Student: How does a helix grip a sheet whose exposed side chains are largely greasy, with polar ones around the edge? That is the problem posed by this DUF503 domain-containing protein from Geothermobacter hydrogeniphilus.

The target is: MPVAAASATARSEGWGMIVGILRLELLLHGPQSLKEKRGLLKKLIARLRNRFPISIAEVDHQDCWQRAGLGIVVVGVESAPIERLADRLEEEIAHSGLAETGLRHFELLHYSGVDDSGCI

The starting 67-residue minibinder is: SERALRRELERLIREAERYPASAPILRRVRETLEAGRGERIRRGLNWGILKLEAFFTFMREEERRRQ

Tutor: The binder's third helix lies across the target's strands, while its second reaches target Y111. All structures and effects here come from computer predictions, not measurements.

Student: What is your best estimate of how F58H affects binding?

Tutor: It weakens greatly, by this estimate. Binder F58, on the third helix, covers target M17, V75, G76 and V77, whereas the histidine variant has no reliable placement. A smaller, more polar ring probably suits that greasy patch less well.

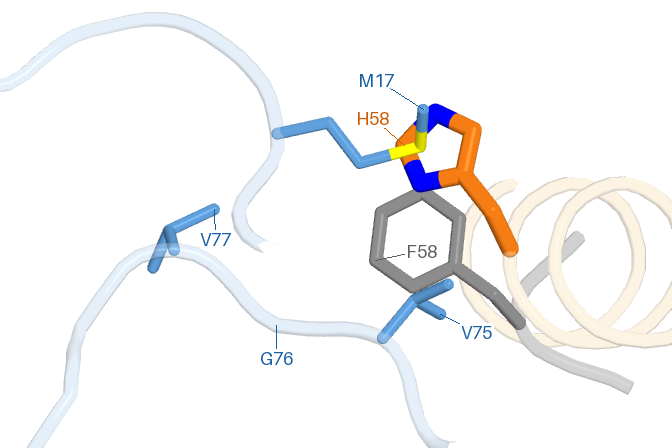
F58H beside target M17, V75 and V77, with the old side chain gray, the new one orange and target residues blue. Only one of the repeated predictions is pictured each time, with dashes for its possible hydrogen bonds; the discussion ignores those that don't recur across predictions.

Student: Does L50N give the target a stronger partner?

Tutor: No, a far weaker one is predicted. Binder L50 nestles against target S55, I56, A57, G71 and V73, and its backbone hydrogen-bonds to S55. With asparagine, no dependable complex emerges. Burying an amide on this mostly nonpolar floor is likely costly.

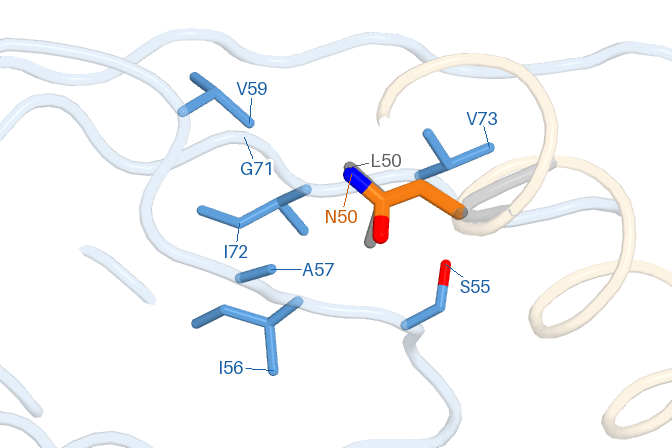
L50N overlaid on the starting pose, near target S55, A57 and V73.

Student: Is W47E+F58H an upgrade?

Tutor: No, a large predicted downgrade. Binder W47 lies over target I21, G71 and V73, an unpromising place for a charge, and this design's docking is uncertain. But F58H alone already does that, so glutamate's share is unknown.

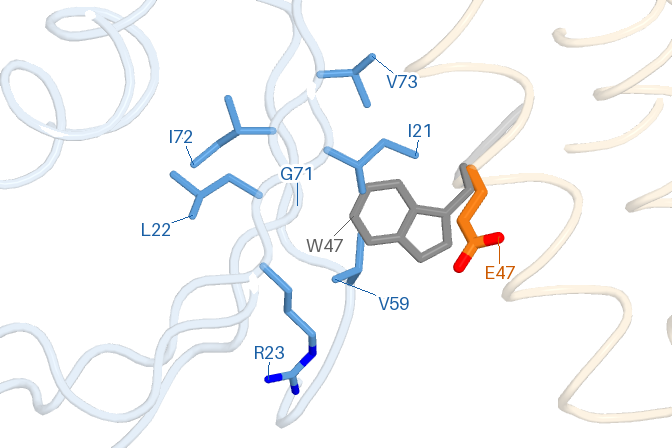
W47E overlaid on the starting pose, near target I21, G71 and V73.

Student: Does P24V weaken the interaction?

Tutor: Yes, it weakens in the model. On the second helix, valine meets target Y111 as proline does, but the binder shifts, separating its A54 from target V74 and its T57 from target P53. Proline's rigidity may help position this helix.

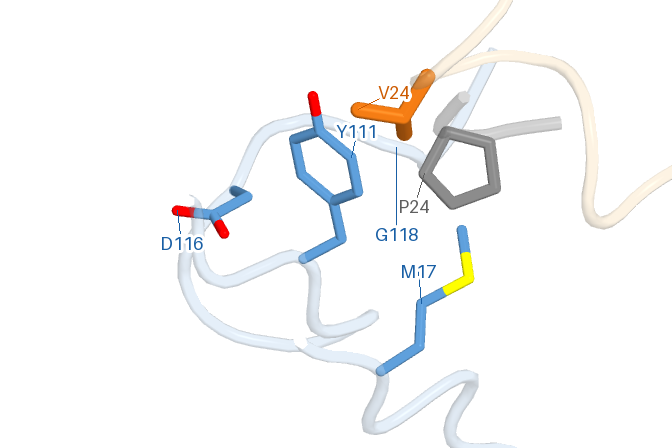
P24V beside target M17 and Y111.

Student: How would you estimate the effect of W47L+F58R?

Tutor: Binding is expected to weaken greatly. The aromatic rings over target I21 and V75 both go, and no convincing arrangement remains. Leucine covers less surface and arginine brings charge to a greasy patch; either could be responsible.

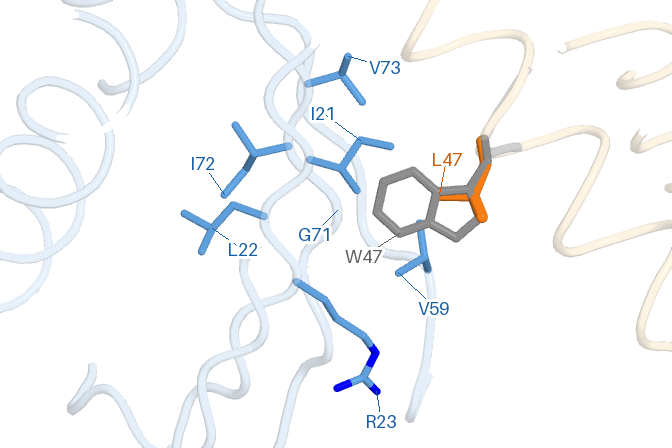
W47L overlaid on the starting pose, near target I21, G71 and V73.

Student: Could you check whether R28F makes a stronger partner?

Tutor: No, a weaker one, as computed. Both side chains rest against target Y111 from the second helix, so the contacts don't explain it. Perhaps this edge of the site prefers a flexible, charged group.

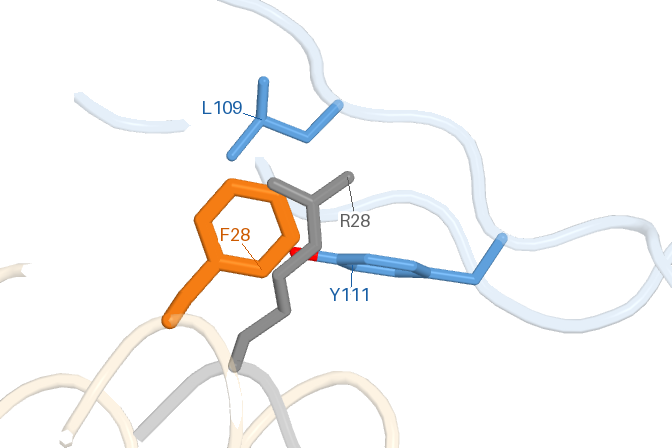
R28F beside target L109 and Y111.

Student: Would F58P be an upgrade?

Tutor: No, a steep modelled downgrade, with no trustworthy binding position. Proline gives up the ring covering target M17 through V77 and cannot donate a backbone hydrogen bond, so it may also distort the helix.

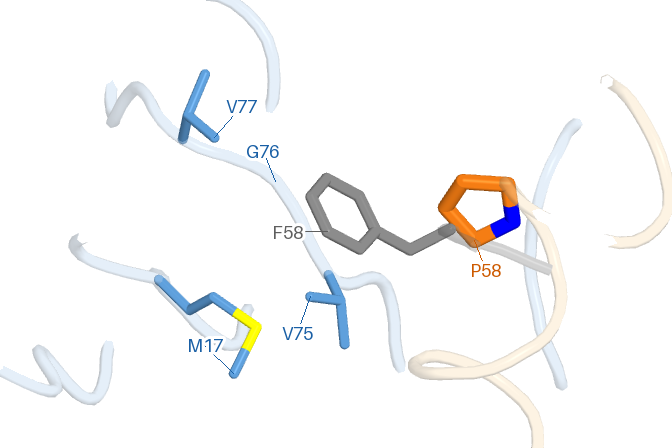
F58P overlaid on the starting pose, near target M17, V75 and V77.

Student: Does R43Y+A54V loosen the interaction?

Tutor: Yes, the prediction weakens sharply, and the binder finds no clear seat. Tyrosine cannot keep R43's salt bridge to target D60, and valine may crowd the spot where A54 meets target V73 and V74. Their effects can't be separated.

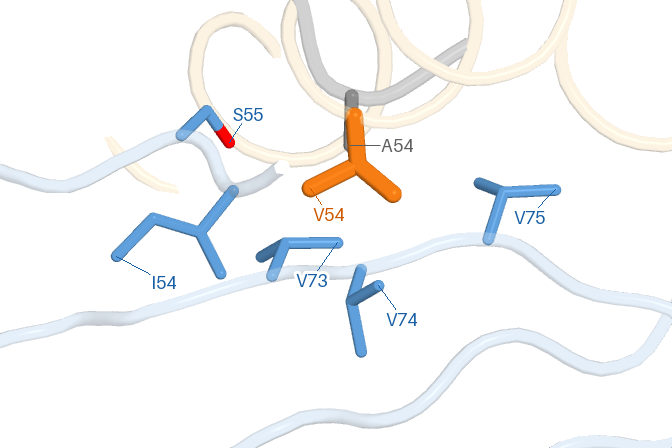
A54V overlaid on the starting pose, near target V73, V74 and V75.

Student: What is your estimate for P20Y+P24L?

Tutor: Much weaker binding, by this estimate. Binder P20 sits in a loop without lasting target contact, while P24 touches target Y111. With both replaced, the placement is unreliable, possibly because this corner loses its stiffness. The starting design remains the current lead.

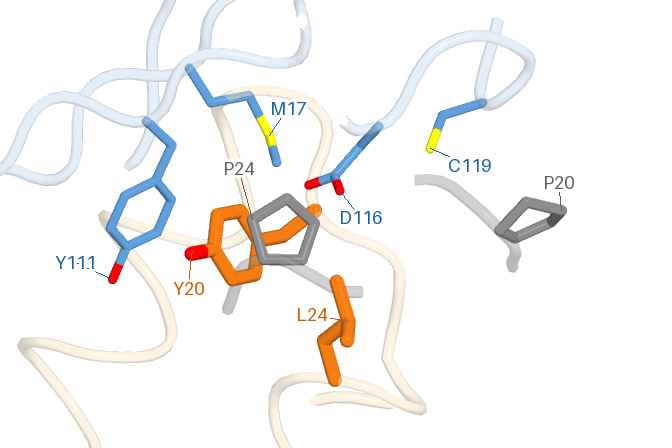
P20Y+P24L overlaid on the starting pose, near target M17, Y111 and D116.

Student: Does N46R offer a stronger partner than the current lead?

Tutor: Yes, a stronger one is predicted. On the third helix, asparagine only grazes target V59, whereas arginine lies against V59 and Q62. Its long stem and polar tip plausibly suit this mixed rim. Although binder T57 leaves target P53, this design becomes the current lead.

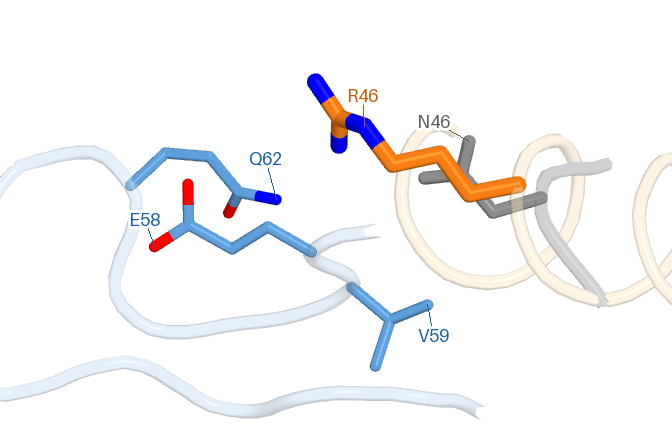
N46R beside target E58, V59 and Q62.

Student: Is adding K51L an upgrade?

Tutor: Yes, a predicted upgrade, and it carries forward with N46R. Both lysine and leucine touch target V73 from the third helix. The likely gain is keeping that packing without holding a charge against a greasy surface.

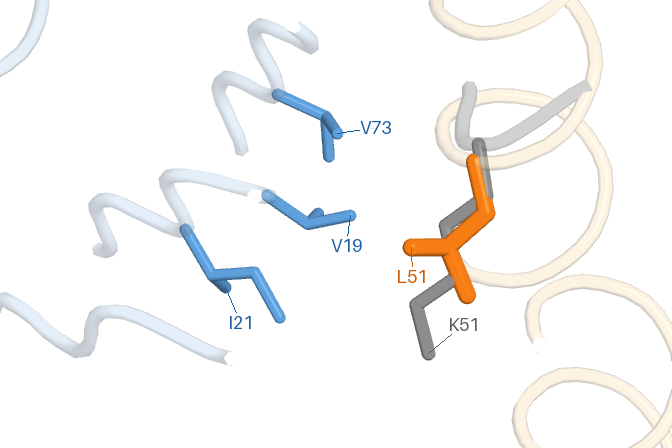
K51L beside target V19, I21 and V73.

Student: Does R43N+F58N weaken the interaction?

Tutor: No, the modelled interaction is essentially unaffected, so the current lead stays. Binder N43 only brushes target V59 and D60, without the salt bridge, and N58 keeps just V75. Elsewhere, binder E61 gains target P53, while binder R46 loses Q62 and binder E53 loses its hydrogen bond to S55. Perhaps the improved middle of the helix makes these flanking positions dispensable.

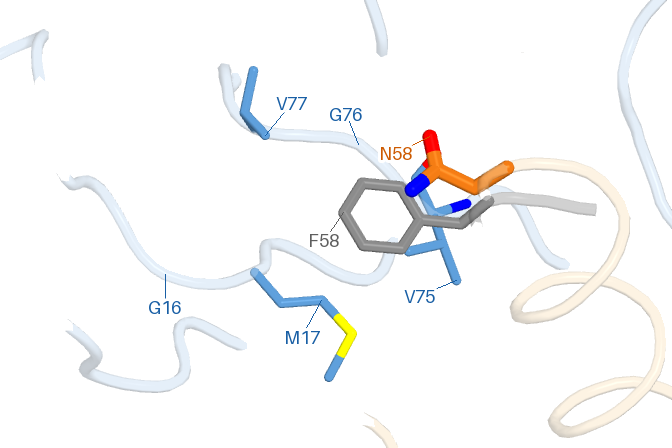
F58N beside target M17, V75 and V77.

Student: By your estimate, what does A21T do to binding?

Tutor: It preserves it, by this estimate. In the binder's loop, alanine skims target M17, while threonine leans on target W15. That peripheral contact apparently adds little, and the substitution isn't kept.

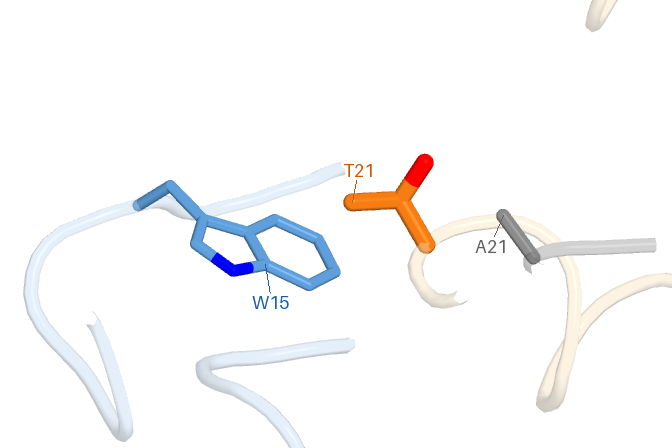
A21T beside target W15.

Student: Does P24V make a stronger partner on the current lead?

Tutor: No, a weaker one is again predicted. Valine keeps the contact with target Y111, and binder A21 now joins it. A loss despite that addition fits the idea that proline's shape matters.

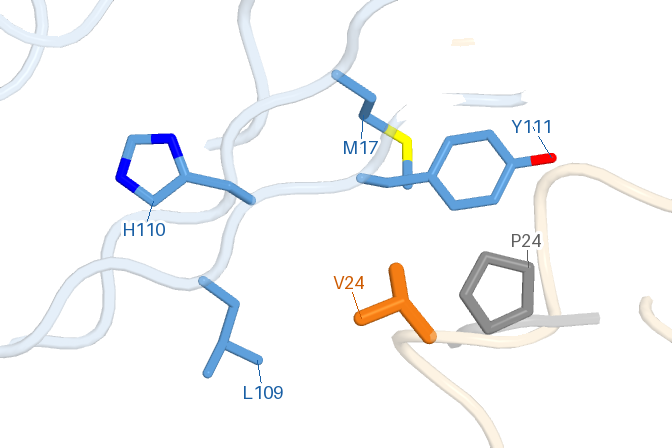
P24V beside target M17, L109 and Y111.

Student: Is L51M+F55L an upgrade?

Tutor: No, more of a sidegrade in the model, and it isn't carried forward. Methionine keeps leucine's contact with target V73. Binder F55 rests on target M17, whereas L55 hardly reaches M17 or V75, and binder I25 picks up target Y111. Staying hydrophobic may be enough here.

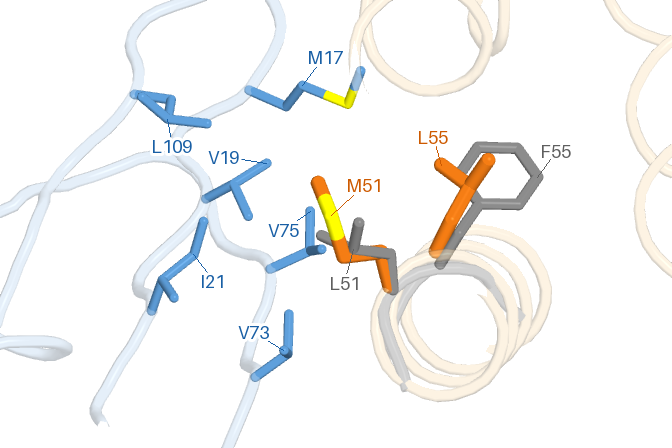
L51M+F55L beside target M17, V73 and V75.

Student: Does G36F+F56N weaken the interaction?

Tutor: No, the predicted interaction tightens, and both substitutions are kept. Neither binder position, 36 in a loop or 56 on the third helix, holds a target contact before or after, and binder I25 loses target M17. The contacts don't explain the gain, and neither substitution can be credited alone.

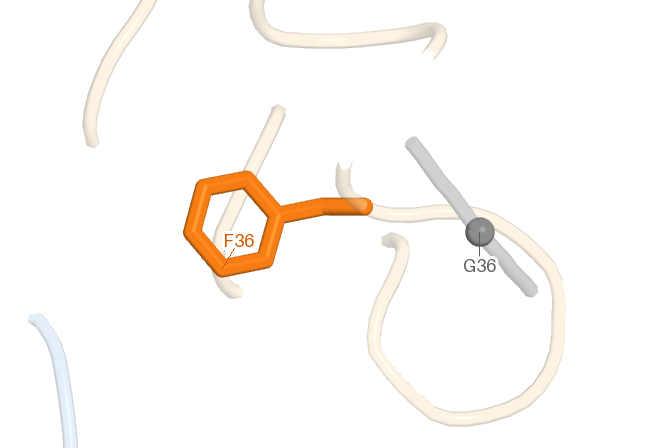
G36F, with no target residue close enough to be drawn.

Student: Which design comes out best overall?

Tutor: The one carrying G36F+N46R+K51L+F56N, which has a confidently modelled interface and is predicted to bind far better than the start.

Its sequence is: SERALRRELERLIREAERYPASAPILRRVRETLEAFRGERIRRGLRWGILLLEAFNTFMREEERRRQ

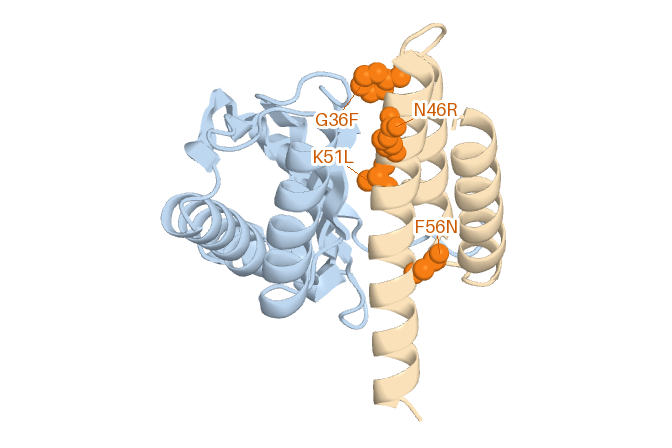
The final complex, with the target pale blue, the binder pale orange and side chains that differ from the start as orange spheres.

Student: So what does this target want from a binder?

Tutor: The predictions favor a hydrophobic helix face over target I21, A57, G71 and V73, with leucine at binder position 50 and a nonpolar side chain at 51. W47 and the small A54 complete that face, though neither is tested alone. At the rim, they favor arginine at 46, reaching target V59 and Q62, and proline at 24, against target Y111. Arginine also beats phenylalanine at 28, and in the final model it forms a salt bridge with target E107.

Binder F58 over target V75 matters in the starting design, yet the improved binder tolerates replacing it and R43 together with asparagines. The predictions argue against asparagine at 50, lysine at 51, valine at 24, and histidine or proline at 58.